User: The target is a diadenosine hexaphosphate hydrolase (ATP-forming) from Chloroflexota, possibly one domain of it: MNDIGALAMIFDEQGRTLLVHQTYDDCKWAFPGGRVELGEAPWEAAVRETKEETGLEVEIVRLISVYYFSDRETLGFHFLCRVIGGQMRVDGNEISEAAFFEPTQLPTPMTVPARQRLADALANCAQPTLRVYDRVEIIR

The starting nanobody is: EVQLQASGGGLVQAGGSLRLSCAASRSLDEFVYLGWYRQAPGKQRELVASIIGDVLKNYPDSVKGRFAISRDNAENTVYLQMNSLKPEDTAVYYCNTLDEVLQSFWGQGTQVTVSS

Computed backbone of the complex, before any changes:
Amino acid sequence: MNDIGALAMIFDEQGRTLLVHQTYDDCKWAFPGGRVELGEAPWEAAVRETKEETGLEVEIVRLISVYYFSDRETLGFHFLCRVIGGQMRVDGNEISEAAFFEPTQLPTPMTVPARQRLADALANCAQPTLRVYDRVEIIR
Amino acid sequence: EVQLQASGGGLVQAGGSLRLSCAASRSLDEFVYLGWYRQAPGKQRELVASIIGDVLKNYPDSVKGRFAISRDNAENTVYLQMNSLKPEDTAVYYCNTLDEVLQSFWGQGTQVTVSS
């Protein structure tokens, strides 16, 4: 059974993007998001996970990209989102902090696909970008 | 390899204007991000203007309303129009691009000096 993930990509007025610092595994920086639950659509999961991880309420603007990770049989959906409410508060359990970063000064560690998600959002093509990865490299 | 050549710096009186140019060796359509940064002595490099895609422009509050970034795709050139210059704008100014895999390219700096 393939896992499905959903992420929210949020930019502030200075064009910086919101990332969260995970407390597990390699303690990577990543976009807010997580696994899609049974009976849930990917866009619902992106909204729910963003609220859970950061306290922010967001709405979907558009689908930016869909990635398939063939080595893990995982499908990821990546949405451009806009903040419509809430107050920034990290959950403290799986996320240690959240911050906005300039695209030219991204934190480490991050995965190569995480950085590519940002590049696809910046390109902002009319159609969602589809990509396949057969491995995940970490930029430290 | 991408080459970026920034020019147009110089000495100007407070309240004056300058236009910086950054010529790229490749089509600007190959980049997902175009930006201008500056670095004053003893300070960290800071963003002063950016273009994401071909329409979204961003400015920090310190220059908003005074600086304007633009692009000329036919000439592969990014511009920074700087108006109402203040002594605090004195810095070396750098242009920057990101390609579709976020590889970063920087030009050599051009000095801007604003006298009081």

Where do they meet?

Expert: The site includes the target's helical stretch from Arg115 to Ala123, loop residues Pro103 and Thr104, and Gln14 on another loop. All three binder CDRs take part, along with framework Tyr37. Numbering runs sequentially along each chain, without an antibody scheme. Every structure and binding change here is a computational prediction rather than an observation.

User: What does Glu100Ile do to the binder?

Expert: Predicted affinity decreases. In the parent, the best design so far, this CDR3 residue makes a backbone hydrogen bond to the target's Gln116. The variant has no reliable docked structure, so the cause is uncertain, but a branched, nonpolar side chain may suit this spot poorly.

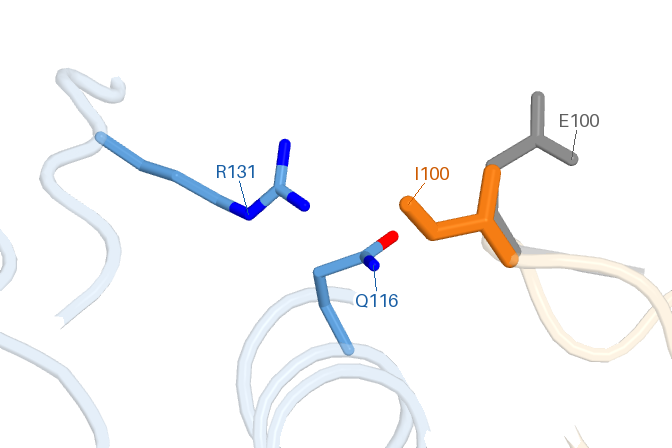
Glu100Ile near Gln116 and Arg131, with the old side chain gray, the new one orange and target residues blue. The close-ups each come from a single predicted structure, whose polar contacts are dashed; the text follows the consensus of the predictions, so the two can differ.

User: What about Ile52Leu + Asn58Arg, in CDR2?

Expert: The predicted effect is negative. The parent's Ile52 rests against the target's Leu122, and Asn58 against Gln14. The variant cannot be placed with confidence, and either the reshaped hydrophobic side chain or the long, charged one could be responsible.

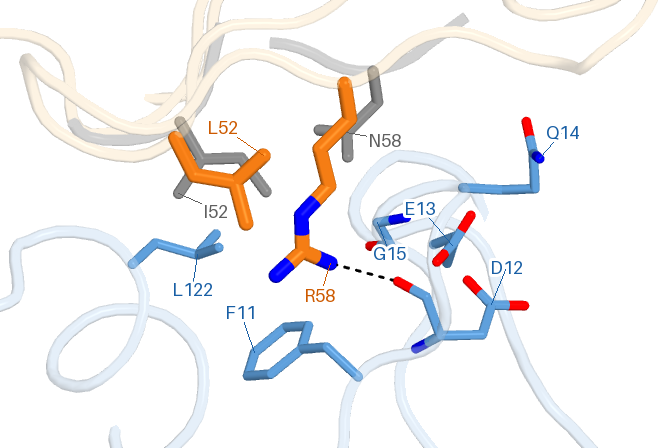
Ile52Leu + Asn58Arg with target residues Phe11, Gln14, Gly15 and Leu122.

User: And Leu102Phe?

Expert: It is predicted to diminish binding sharply. Leu102, in CDR3, nestles against Arg115, Leu118 and Ala119 on the target helix. Phenylalanine is also hydrophobic, yet no dependable binding mode emerges, suggesting that its rigid ring does not fit there.

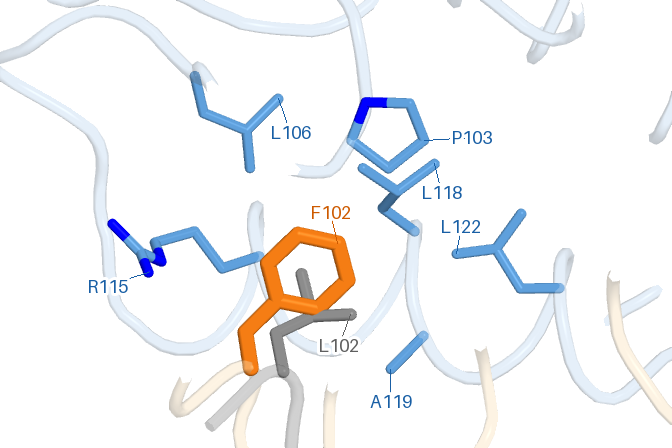
Leu102Phe beside target residues Arg115, Leu118 and Ala119.

User: How does Tyr33Phe + Glu100Leu fare?

Expert: It brings a large predicted loss. Tyr33, in CDR1, lies against the target's Pro103 and Thr104. The variant removes its hydroxyl along with the charge of Glu100, Gln116's partner. Its placement is uncertain, and the two effects cannot be separated.

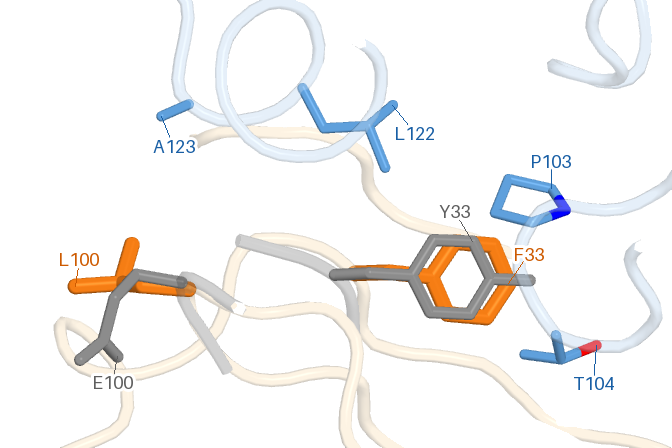
Tyr33Phe + Glu100Leu with target residues Pro103, Thr104, Leu122 and Ala123.

User: What about Tyr33Val alone?

Expert: Predicted affinity decreases steeply, and the complex is poorly defined. Tyrosine offers the target's Pro103 and Thr104 a broad face, and aromatic rings often stack well on proline. Valine is probably too short to replace it.

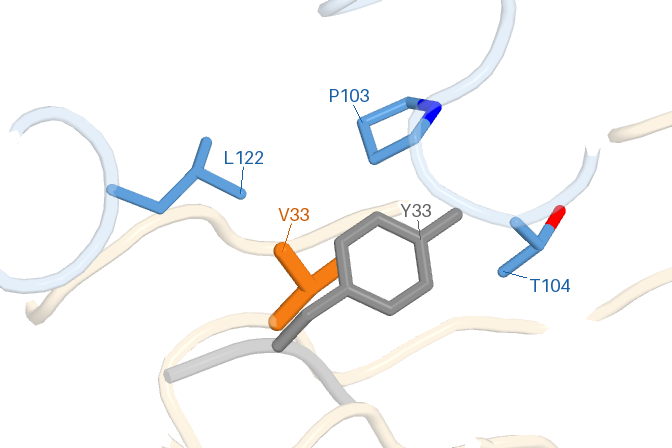
Tyr33Val near target residues Pro103, Thr104 and Leu122.

User: And Asn58Ser + Glu100Tyr?

Expert: The predicted effect is strongly negative. The residue meeting the target's Gln14 shrinks, while the one bonded to Gln116 becomes a bulky aromatic. With no trustworthy structure, neither substitution can be singled out.

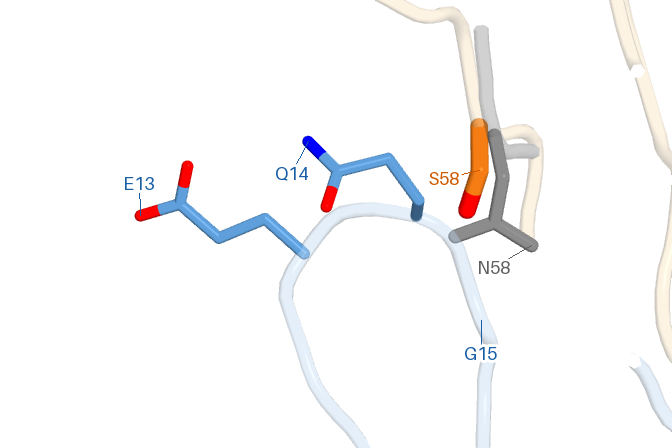
Asn58Ser beside target residues Glu13, Gln14 and Gly15.

User: What happens with Leu98Gly?

Expert: A large loss is predicted, with no settled docking. Leu98, in CDR3, joins Tyr33 in covering the target's Pro103 and Thr104. Glycine removes that hydrophobic surface and may also loosen the loop.

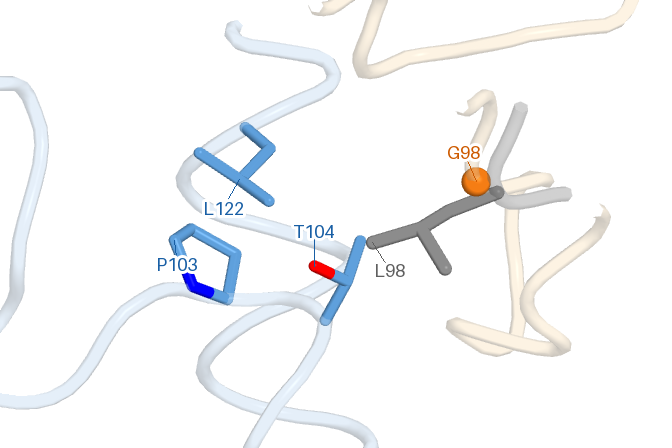
Leu98Gly near target residues Pro103, Thr104 and Leu122.

User: And Asn58Tyr?

Expert: Predicted affinity is essentially unchanged. Asparagine touches the target's Gln14, whereas tyrosine spreads across Glu13, Gln14 and Gly15. There is evidently room for a ring, but wider contact brings no clear benefit, so the starting design remains the parent.

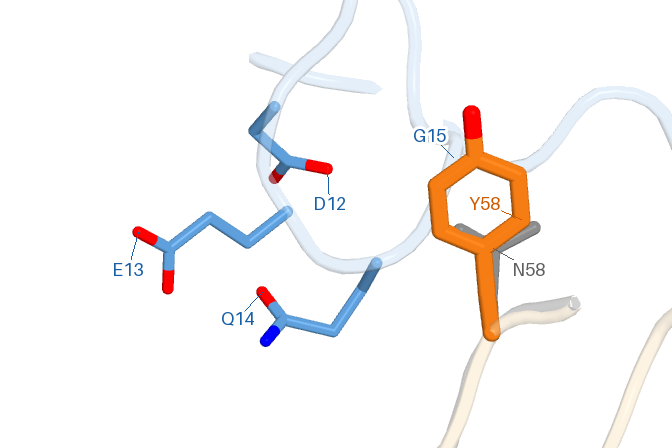
Asn58Tyr alongside target residues Asp12 to Gly15.

User: What does Asp29Leu + Ile52Phe do?

Expert: It is predicted to boost binding greatly, and becomes the new parent. Phe52 keeps isoleucine's contact with the target's Leu122 and also reaches Phe11 and Gly15. Binder Tyr33 now touches Leu122 too, although binder Asp61 comes near the like-charged Glu13.

Position 29, in CDR1, has no persistent target contact before or after. A ring filling a hydrophobic patch is therefore the likelier explanation, though neither substitution is tested alone.

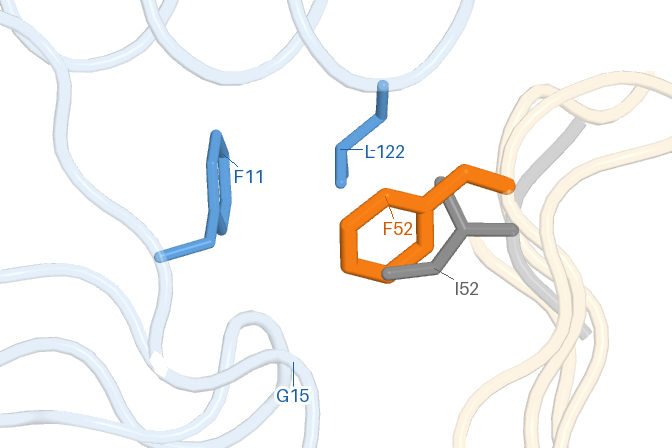
Ile52Phe with target residues Phe11, Gly15 and Leu122.

User: From that parent, what about Phe52Val + Tyr59Asn?

Expert: The result is a large predicted loss. Val52 retains the target's Leu122 but loses Phe11 and Gly15, and binder Asn58 loses its contact with Gly15. Tyr59, in CDR2, only grazes Glu13 and Gln14, and Asn59 makes no lasting contact. This fits a need for bulk at 52, though Tyr59Asn may contribute.

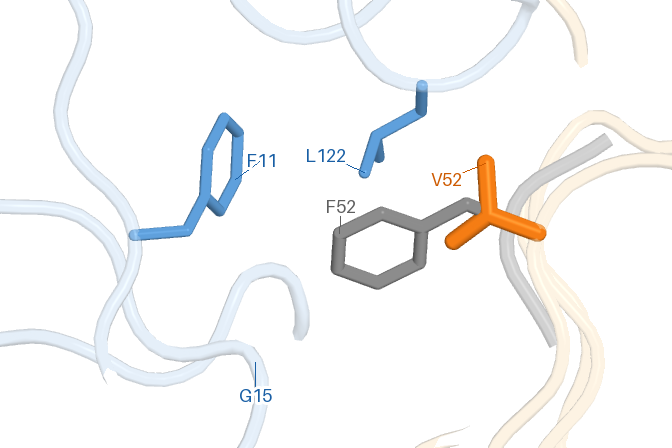
Phe52Val with target residues Phe11, Gly15 and Leu122.

User: And Ser50His + Leu98Tyr?

Expert: Predicted affinity decreases markedly, and the docking becomes unreliable. Ser50, in CDR2, has no regular target contact, while Leu98 sits against Pro103 and Thr104. Both replacements are larger, so either could crowd the interface.

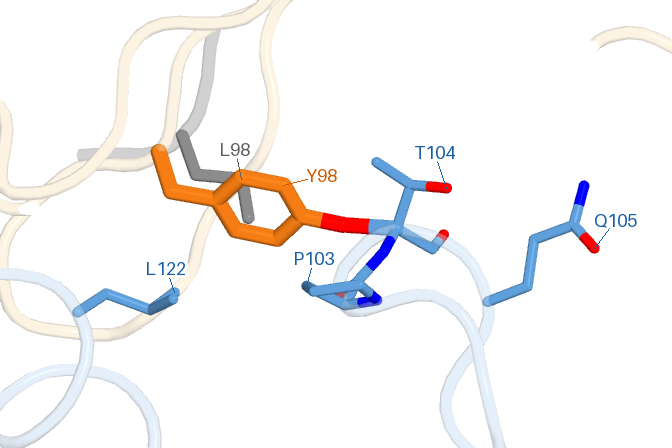
Leu98Tyr near target residues Pro103, Thr104, Gln105 and Leu122.

User: How about Asn58Asp + Leu102Met?

Expert: This pair is predicted to diminish binding substantially. Asn58 touches the target's Gln14 and Gly15, so aspartate would put a negative charge near Glu13. Methionine may fit Arg115, Leu118 and Ala119 less snugly than leucine. Both ideas are tentative, since the variant has no well-defined placement.

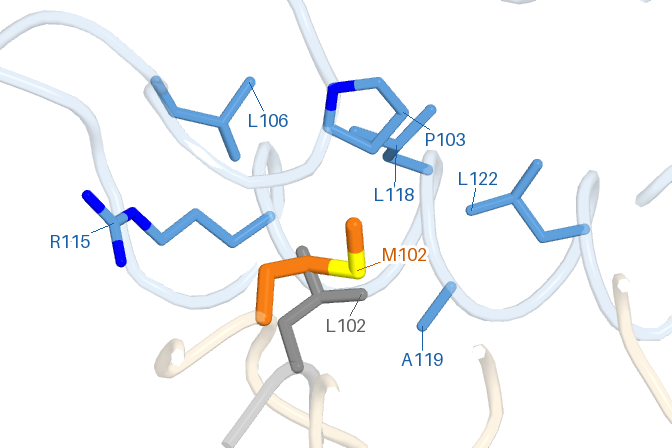
Leu102Met beside target residues Arg115, Leu118 and Ala119.

User: What does Asn58Phe do?

Expert: Predicted affinity increases, and this variant becomes the parent. Phenylalanine touches the target's Gln14 and Gly15 just as asparagine does, so the contact partners do not explain the gain. Tyrosine's neutral result comes from a different parent, which argues against any simple rule about rings here.

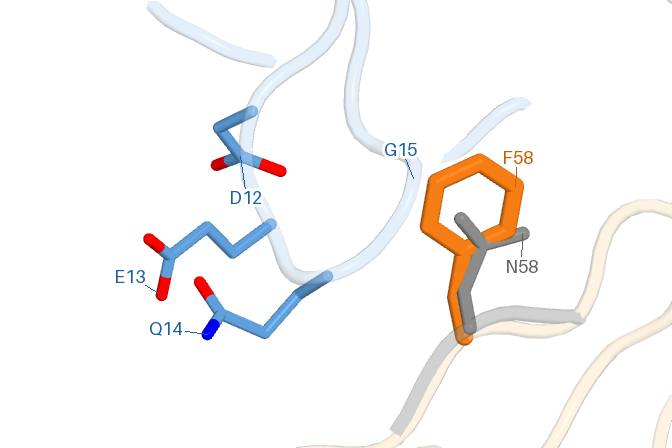
Asn58Phe alongside target residues Asp12 to Gly15.

User: And Leu102Phe on this parent?

Expert: The predicted effect is again strongly negative. Leucine's fit against the target's Arg115, Leu118 and Ala119 gives way to an uncertain complex. The same result on different parents supports a local shape requirement.

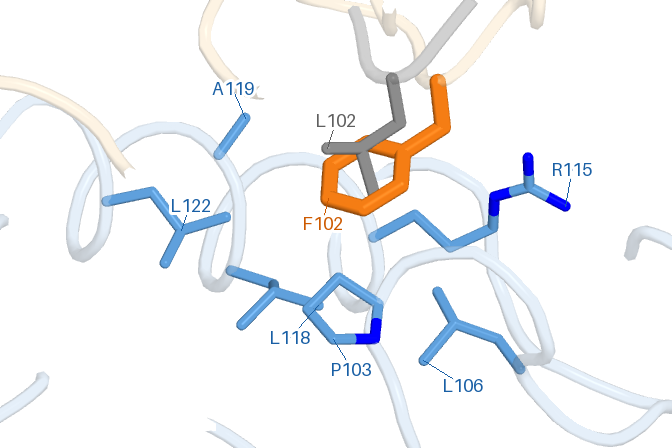
Leu102Phe among target residues Pro103, Arg115, Leu118 and Ala119.

User: What about Leu98Ser + Leu102Met?

Expert: It gives a heavy predicted loss, without a credible docked arrangement. Small, polar serine probably cannot cover the target's Pro103 and Thr104 as leucine does, echoing Leu98Gly. Methionine also alters the residue facing the helix, but its share is unknown.

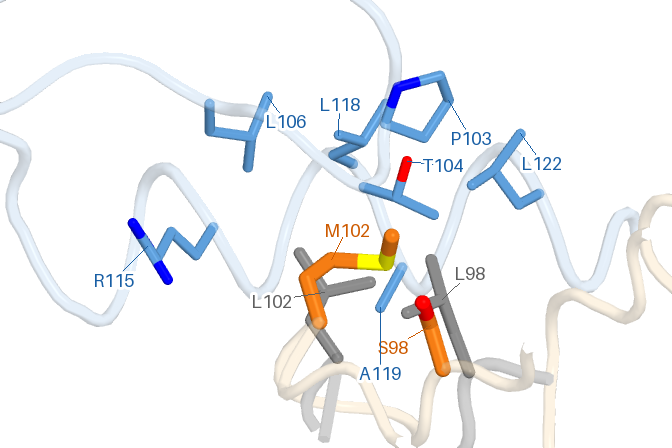
Leu98Ser + Leu102Met with target residues Pro103, Thr104, Arg115, Leu118 and Ala119.

User: And Val55Gly + Phe58Asn?

Expert: This is a predicted gain, and both substitutions are kept. Position 58 touches the target's Gln14 and Gly15 either way. Val55, in CDR2, only brushes Asn124, and Gly55 has no consistent contact, but neighboring binder Asp54 now lies against Asn124 and hydrogen-bonds to it.

With Asn58 restored, only Val55Gly separates this variant from the Asp29Leu + Ile52Phe parent, which it also outperforms in the predictions. Glycine may let the loop bend so that Asp54 can reach the target.

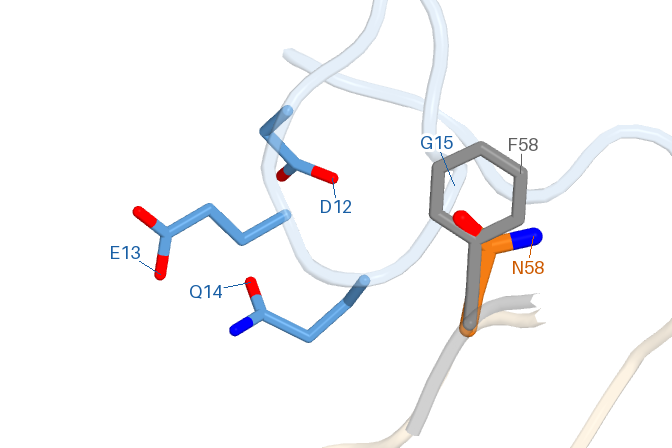
Phe58Asn alongside target residues Asp12 to Gly15.

User: Which design is best overall?

Expert: That last variant, carrying Asp29Leu + Ile52Phe + Val55Gly. Its predicted affinity is far above the start's, and its interface is modelled with confidence. Its sequence is: EVQLQASGGGLVQAGGSLRLSCAASRSLLEFVYLGWYRQAPGKQRELVASIFGDGLKNYPDSVKGRFAISRDNAENTVYLQMNSLKPEDTAVYYCNTLDEVLQSFWGQGTQVTVSS

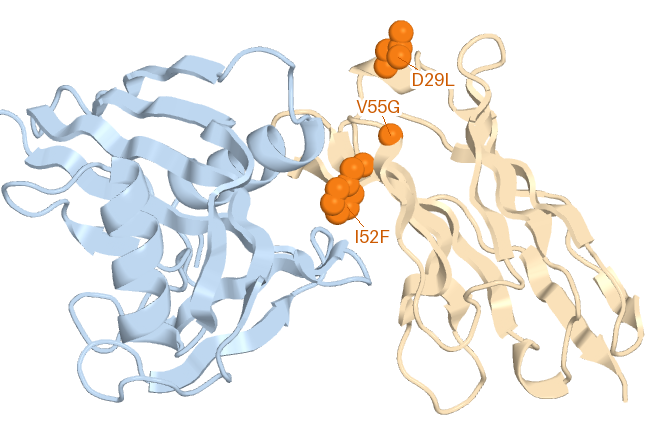
The final complex, with the target pale blue, the binder pale orange and side chains that differ from the start as orange spheres.

User: So what does this target want from a binder?

Expert: The predictions favor hydrophobic side chains of well-matched size. Binder Tyr33 and Leu98 cover the target's Pro103 and Thr104, while Tyr37 hydrogen-bonds to Glu102 and Thr104. Leu102 fits against Arg115, Leu118 and Ala119, Val32 meets Leu122 and Ala123, and Glu100 keeps its backbone bond to Gln116.

In CDR2, they favor a large aromatic at 52, spanning Phe11, Gly15 and Leu122, and glycine at 55. In that arrangement, Gly53 and Asp54 form backbone hydrogen bonds with Leu122, and Asp54 also engages Asn124. Position 58 accepts asparagine or an aromatic ring.

They disfavor shrinking Tyr33 or Leu98, putting phenylalanine at 102, and replacing Glu100 with isoleucine. Charged residues at 58 and a smaller residue at 52 also look risky, though that evidence comes only from paired substitutions.